# Designing a nanobody against FliT

How does a binder grip a helical surface where greasy side chains lie right beside acids, amides and hydroxyls? It has to bury the nonpolar parts while giving partners to the polar groups it covers. The surface here belongs to the flagellar protein FliT from Thalassomonas, and the binder is a 117-residue nanobody.

Target sequence: MDKNKLVLSMRKNITLLTKAMVVAANDFQINRVAELDQKVTQLLSQLIDKPELRNALKTELDALYQSHQRLLQDCRLGRDAIRESLKYLQKNKEGLLAYQEMDEQ

Starting nanobody: QVQLQESGGGLVQPGGSLRLSCAASGFTFSDYYMRWYRQAPGEEREFVAFISPSLGTTNYADSVKGRFTISRDNGKNTLYLQMNSLKPEDTAVYFCVAFNWSFDRSWGQGTQVTVSS

Folding the sequences together gives this model.
Amino acid sequence: MDKNKLVLSMRKNITLLTKAMVVAANDFQINRVAELDQKVTQLLSQLIDKPELRNALKTELDALYQSHQRLLQDCRLGRDAIRESLKYLQKNKEGLLAYQEMDEQ
Amino acid sequence: QVQLQESGGGLVQPGGSLRLSCAASGFTFSDYYMRWYRQAPGEEREFVAFISPSLGTTNYADSVKGRFTISRDNGKNTLYLQMNSLKPEDTAVYFCVAFNWSFDRSWGQGTQVTVSS
Repeated sequence: MDKNKLVLSMRKNITLLTKAMVVAANDFQINRVAELDQKVTQLLSQLIDKPELRNALKTELDALYQSHQRLLQDCRLGRDAIRESLKYLQKNKEGLLAYQEMDEQ
Repeated sequence: QVQLQESGGGLVQPGGSLRLSCAASGFTFSDYYMRWYRQAPGEEREFVAFISPSLGTTNYADSVKGRFTISRDNGKNTLYLQMNSLKPEDTAVYFCVAFNWSFDRSWGQGTQVTVSS
């Protein structure tokens, strides 16, 4: 694959991953966060030794970074809210299992 | 600035276990992606395992899946590689590597693992 086609292909993949991050954050898809983190990890692993490719994709990588950081922050805030709800439910033990089962949905 | 120091290597018999450590300093460890690479004499460097800073998401080379476990302790600024069921083919110098989203990259000095009967 020539360099231009490789850059275009990776730009498309990074843009799609950024869109998936934004959707996951907007829709509170906590169950997808690990999957998307895996894809970011694999993408960065491919780019670590390719500075020309990183430079060509800088705008897309910056956008991906911002969307990934937002998703992680939203996940952390959601976990904190669930943790506070669990503390309340621990004063009433009968409700704890029901709450945990609902959170898995 | 960034400093990485591997330890825990040594001589072990086939089927044995070792735990490698990589002590990190000079950077915000919790922001960095961490990798283990290995290099046998006369061979090119081989990817072993990768762990993300955010969720601890991991990847492994097929040759070590099920036998090696990468982990990190952000409170101790330390990366680990638990190596079980070691084979002579695992004999190599093992390096830890750190990089971030700016692709600032650092290598450790390496620790020798020798698997021999």

All structures and outcomes here are model predictions, so experiments might show something different. Numbering is sequential along each chain, with no antibody scheme. Mutations are always in the nanobody, and each variant is compared with the template, the best design up to that point.

## Variant 1

Problem: Is L55P/F99M predicted to bind more strongly than the template?

Solution: No, predicted binding weakens greatly, and the variant cannot be placed reliably. In the template, CDR2's L55 rests against target V33, D37 and L72, while CDR3's F99 covers target L44 and I48. Proline constrains the backbone and methionine replaces a flat ring with a flexible chain, so either could be responsible.

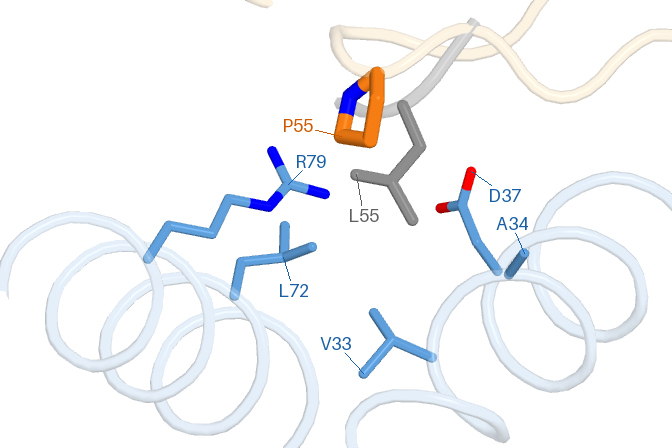
L55P, laid onto the earlier design's pose, near target V33, D37 and L72, with the old side chain gray, the new one orange and target residues blue. These views use one predicted model apiece and draw its polar contacts as dashes; the text goes by what most predictions agree on, which may be fewer bonds.

## Variant 2

Problem: Does Y33F/S52Y make the nanobody a less effective binder in the model?

Solution: Yes, far less effective, with no dependable modelled complex. CDR1's Y33, which touches target T41 and L44, loses only a hydroxyl. CDR2's S52 hydrogen-bonds to target D37, and a bulky tyrosine may not fit there, though the two effects are not separated.

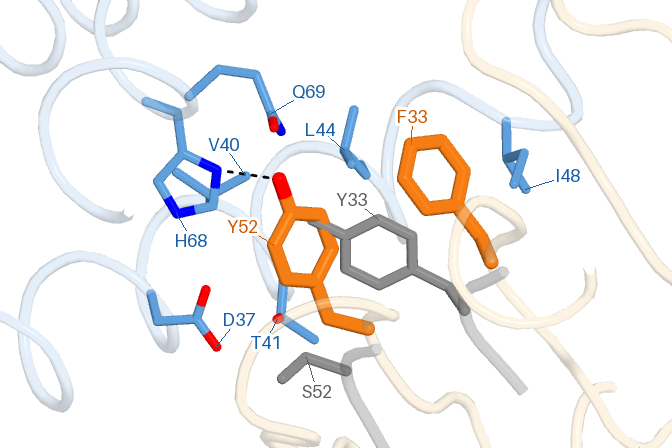
S52Y and Y33F near target D37, T41 and L44.

## Variant 3

Problem: Is predicted binding better after L55V/F103S, or not?

Solution: It is predicted to be much worse, and no convincing arrangement emerges. Valine shortens the nanobody's reach toward target V33 and L72. Serine removes the CDR3 ring that lies against target L44, L47, I48 and R54. Both sacrifice nonpolar surface, a plausible shared cost.

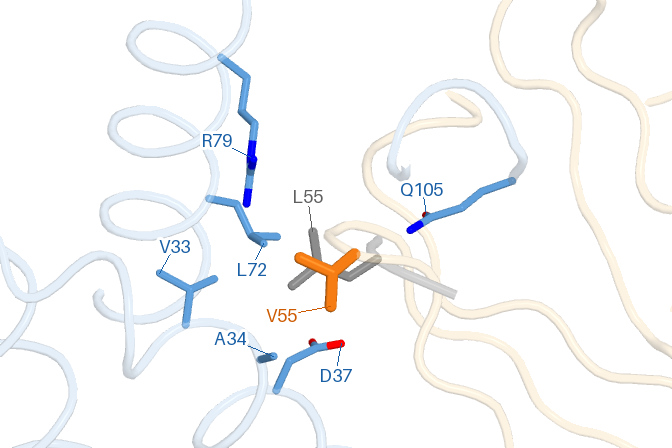
L55V near target V33, D37 and L72.

## Variant 4

Problem: Would Y33F/F103Y be expected to bind better or worse than the template?

Solution: Far worse, by prediction, with its placement uncertain. One ring loses a hydroxyl and the other gains one. Burying that group near target L44, L47 and I48 could be costly, but Y33F may also contribute.

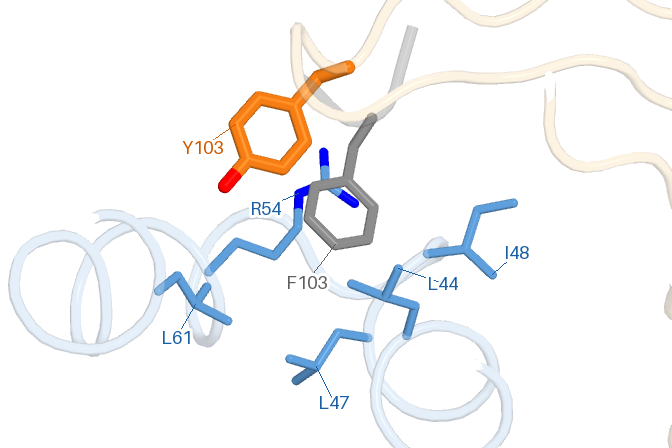
F103Y near target L44, L47, I48 and R54.

## Variant 5

Problem: True or false: R35H/T57I strengthens predicted binding.

Solution: False; predicted binding gets weaker. In CDR1, R35 hydrogen-bonds to target S45, whereas the shorter histidine only touches target T41. In CDR2, isoleucine meets target V33 and A34 but cannot keep threonine's hydrogen bond to target D37. The bond from the nanobody's T58 backbone to target Q38 also disappears. The new nonpolar contacts apparently fail to repay these losses.

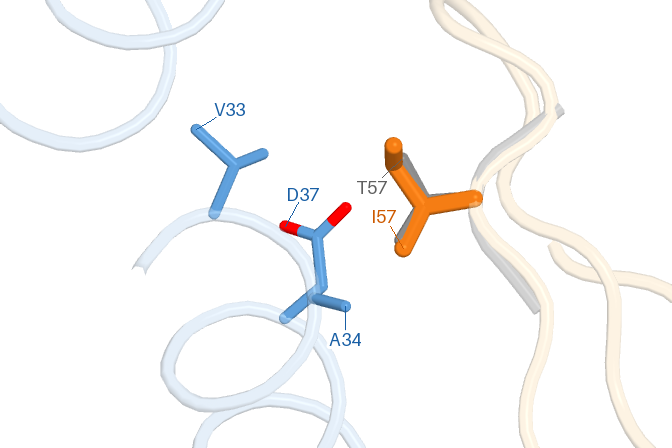
T57I near target V33, A34 and D37, with the old binder laid onto the new pose.

## Variant 6

Problem: Does T57S/R105F represent an improvement in computed binding?

Solution: No; computed binding is neither better nor worse, so the template stays. Serine keeps the hydrogen bond to target D37 and adds one to the backbone of target Q38. In CDR3, F105 still touches target I48 but gives up arginine's salt bridge with target D49, and the nanobody's R35 lets go of target S45. Gains and losses may cancel.

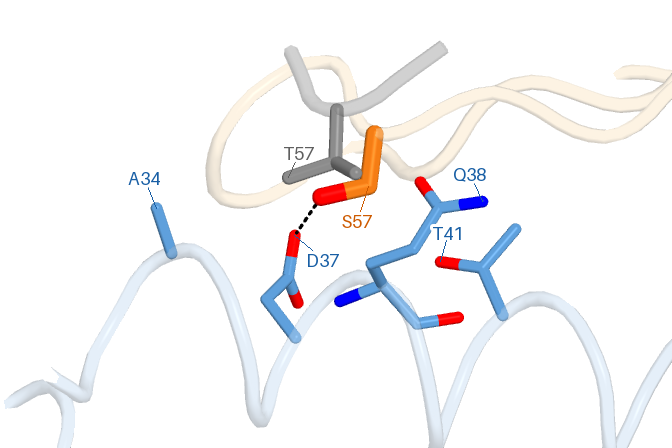
T57S near target A34, D37, Q38 and T41.

## Variant 7

Problem: Does S54G/F99D bring about stronger predicted binding?

Solution: No, predicted binding falls sharply, and the model settles on no trustworthy complex. Glycine removes a CDR2 side chain that hydrogen-bonds to target D37 and touches target L72. Aspartate brings a charge toward target L44 and I48, which seems the likelier problem, although it is not tested alone.

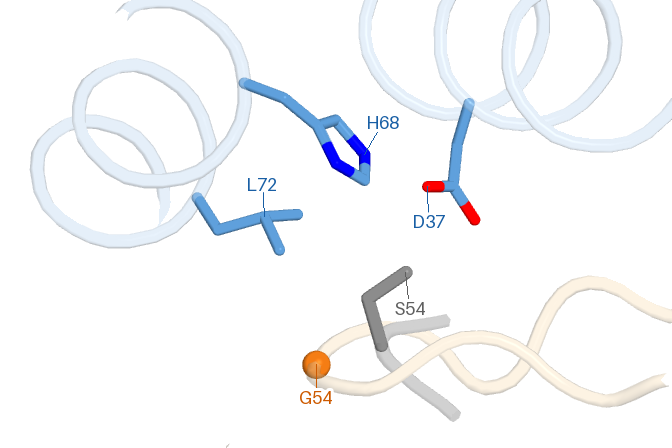
S54G near target D37, H68 and L72.

## Variant 8

Problem: Is F103H predicted to make the nanobody less effective at binding?

Solution: Yes, less effective in the model. Histidine gains a hydrogen bond to target R54 but loses phenylalanine's contacts with target L44, L47 and I48. This single mutation suggests that covering the nonpolar patch is worth more than a polar bond at its edge, consistent with the serine and tyrosine variants.

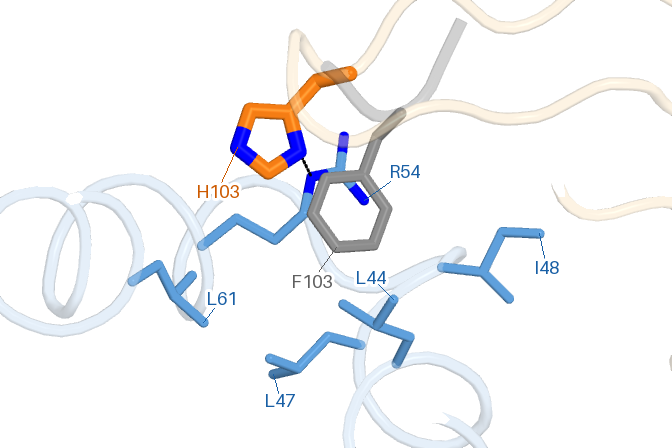
F103H near target L44, L47, I48 and R54.

## Variant 9

Problem: Is modelled binding better after W101M, or not?

Solution: Modelled binding is far worse, with no reliable docking. CDR3's W101 sits among target V40, L44, L64, Y65 and H68. Methionine is also hydrophobic, but probably lacks the breadth and rigidity to fill this pocket.

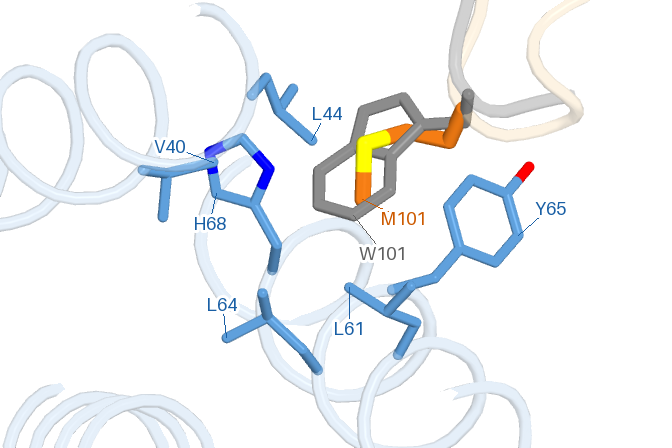
W101M among target V40, L44, L64, Y65 and H68.

## Variant 10

Problem: Would F99E bind better or worse than the template, according to the model?

Solution: Much worse, according to a model that cannot position it with confidence. A carboxylate replaces the ring over target L44 and I48, where it would likely shed water without finding a partner. The methionine and aspartate variants also fit a preference for the ring.

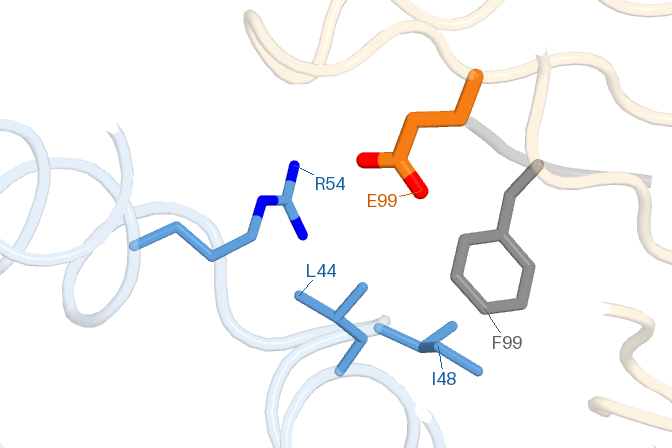
F99E near target L44, I48 and R54.

## Variant 11

Problem: True or false: Y33V is predicted to strengthen binding.

Solution: True, predicted binding improves, and this variant becomes the template. Valine keeps the contact with target T41 and drops the one with target L44. Elsewhere, the nanobody's N59 gains a hydrogen bond to target Q42, and its F99 reaches target S45. The smaller residue may let its neighbors settle differently.

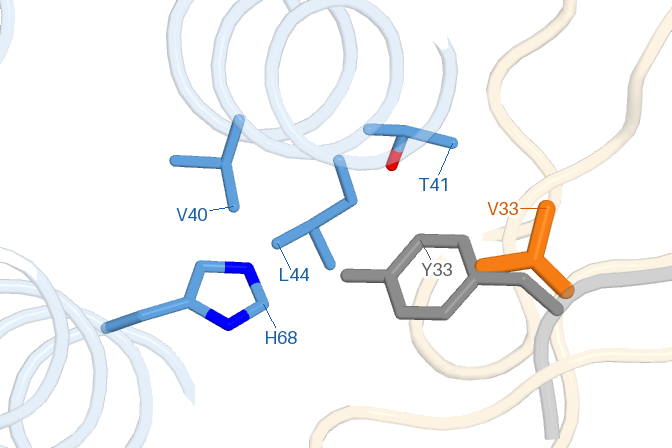
Y33V near target V40, T41 and L44.

## Variant 12

Problem: Is F50M/T57M an improvement in predicted binding?

Solution: No, a large predicted regression, leaving the binding mode unresolved. CDR2's F50 spans target Q38, T41, Q42 and S45, while T57 hydrogen-bonds to target D37 and the backbone of Q38. Methionine offers neither a ring nor a hydroxyl, and either loss could matter.

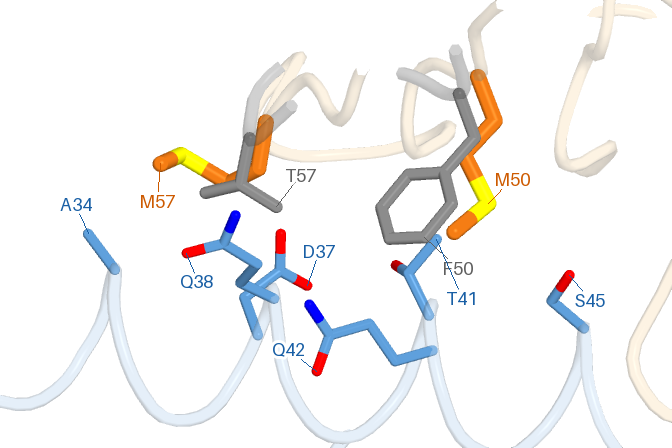
T57M and F50M near target D37, Q38, T41, Q42 and S45.

## Variant 13

Problem: Is T57S/R105Q expected to bind more strongly than the template?

Solution: Yes, stronger binding is predicted, and both mutations join Y33V in the template. Serine keeps the hydrogen bond to target D37, while its backbone partner on the target shifts from Q38 to A34. Glutamine still touches target I48 and replaces the salt bridge to target D49 with a hydrogen bond. Variant 6 also carries T57S, but with a different partner mutation and template, so the credit cannot be assigned.

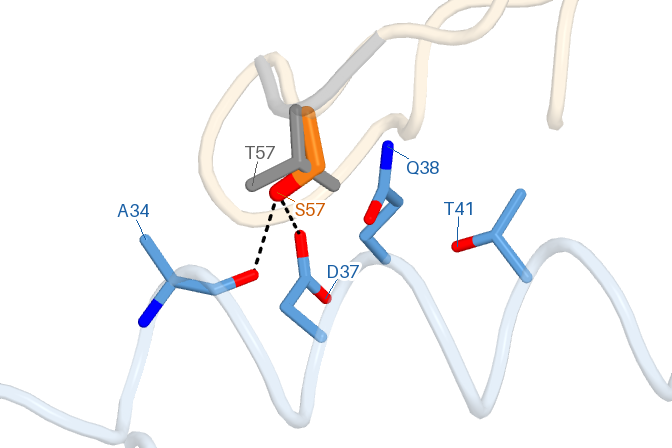
T57S near target A34, D37, Q38 and T41.

## Variant 14

Problem: Does V33Y/S54K leave the nanobody less effective at binding in the model?

Solution: No, it is predicted to be more effective. The template now carries S54K/T57S/R105Q, with Y33 restored. That tyrosine touches target L44 in place of T41. Lysine gives up serine's hydrogen bond to target D37 and only grazes target L72, though its charge may suit the nearby acid. Meanwhile, the nanobody's R35 gains hydrogen bonds to the side chain and backbone of target S45. Since Y33V helps earlier, the preference at position 33 may depend on its surroundings.

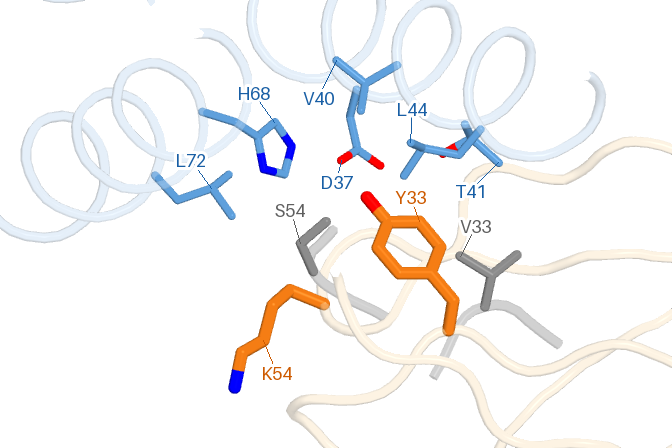
V33Y and S54K near target D37, T41, L44 and L72.

## Variant 15

Problem: Is computed binding better after D31R/T58A, or not?

Solution: Not better; computed binding is about unchanged, and the template stays. CDR1's position 31 makes no lasting contact with either charge. CDR2's position 58 hydrogen-bonds to target Q38 through its backbone, which alanine does too. Both side chains appear to matter little.

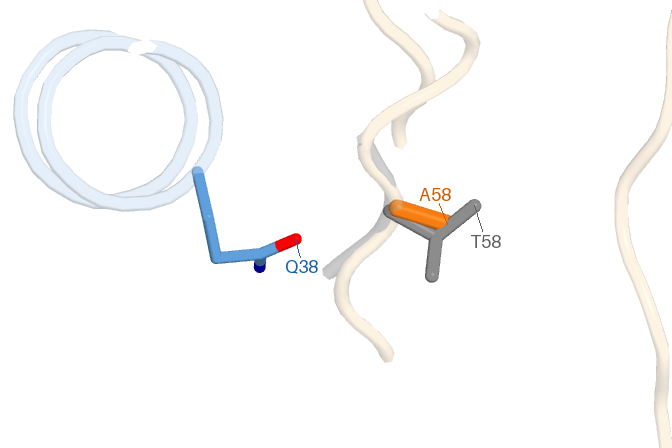
T58A near target Q38.

## Variant 16

Problem: Would L55S be predicted to bind better or worse than the template?

Solution: The prediction is far worse. Leucine lies against target V33, D37 and L72, while serine holds on to none of them. More distant contacts also vanish, including that of the nanobody's framework Y37 with target D49. Leucine's nonpolar bulk probably anchors CDR2, which fits the proline and valine variants too.

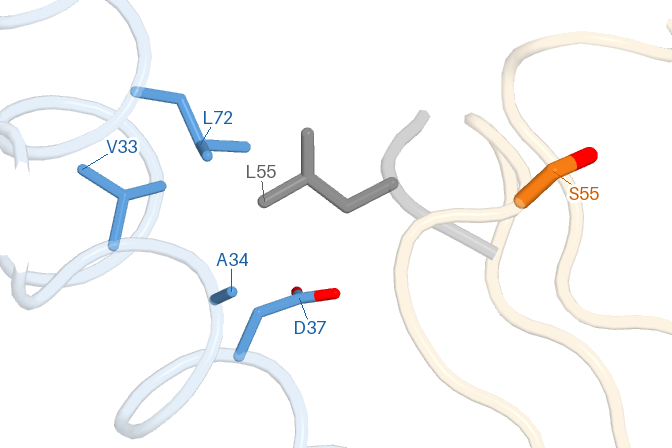
L55S near target V33, D37 and L72.

## Variant 17

Problem: True or false: K54R/S57T strengthens modelled binding.

Solution: False; modelled binding gets much weaker. Arginine, like lysine, only brushes target L72. Threonine keeps the hydrogen bond to target D37 but loses serine's contact with target T41 and its bond to the backbone of target Q38. The nanobody's R35, Y37 and F50 each lose a contact too. These modest changes do not clearly explain so large a drop.

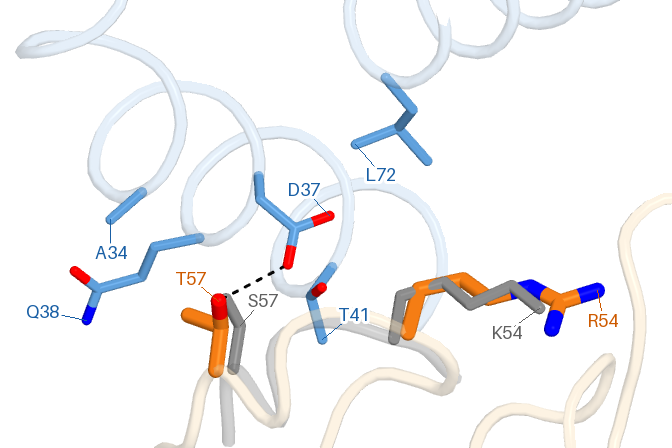
S57T and K54R near target D37, Q38, T41 and L72.

## Variant 18

Problem: Does Y33F/F50L improve predicted binding?

Solution: No, it is a predicted regression. F33 keeps the contact with target L44 and adds target T41. L50 retains target T41 and S45 but misses L44 and I48, and the nanobody's R35 loses its hydrogen bonds to target S45. Reduced coverage by position 50 is a plausible cause, though Y33F is not ruled out.

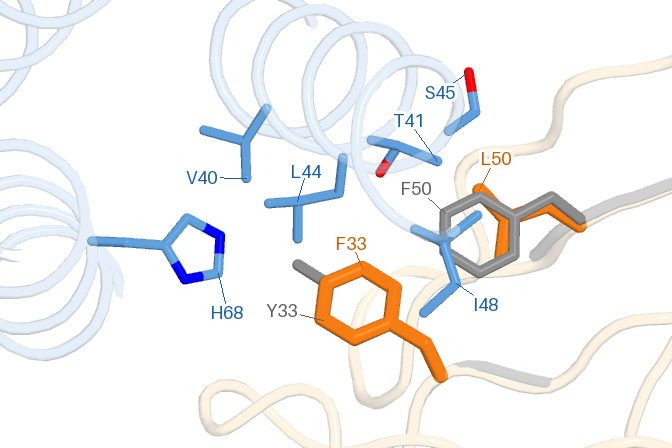
F50L and Y33F near target T41, L44, S45 and I48.

## What this target wants

The best design is variant 14, which differs from the start by S54K/T57S/R105Q. It is predicted to bind far better than the start, with a confidently modelled interface.

Final nanobody: QVQLQESGGGLVQPGGSLRLSCAASGFTFSDYYMRWYRQAPGEEREFVAFISPKLGSTNYADSVKGRFTISRDNGKNTLYLQMNSLKPEDTAVYFCVAFNWSFDQSWGQGTQVTVSS

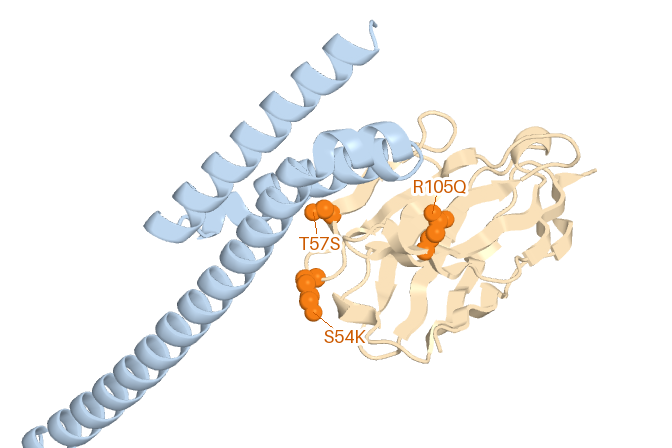
The whole final complex, with the target pale blue, the binder pale orange and side chains that differ from the start as orange spheres.

The predictions favor large nonpolar side chains at the core. The nanobody's W101 fills the pocket of target V40, L44, L64, Y65 and H68. Its F50, F99 and F103 together cover target L44 and I48, and its L55 reaches target V33 and L72. Single mutations support keeping L55, F99, W101 and F103, while the evidence for F50 comes only from pairs.

Around this core, the predictions favor well-placed polar groups. The small hydroxyls of the nanobody's S52 and S57 bond to target D37, and its T58 backbone bonds to target Q38. Its R35 and N59 engage target S45, while R35 and Y37 meet target D49. The nanobody's K54 and Q105 belong to favored combinations, but neither is tested alone. Its position 33 accepts tyrosine or valine depending on context, and positions 31 and 58 seem tolerant.

The predictions disfavor shrinking the nonpolar anchors, putting charged or polar groups in their place, and crowding target D37 with bulky residues at nanobody positions 52 or 57.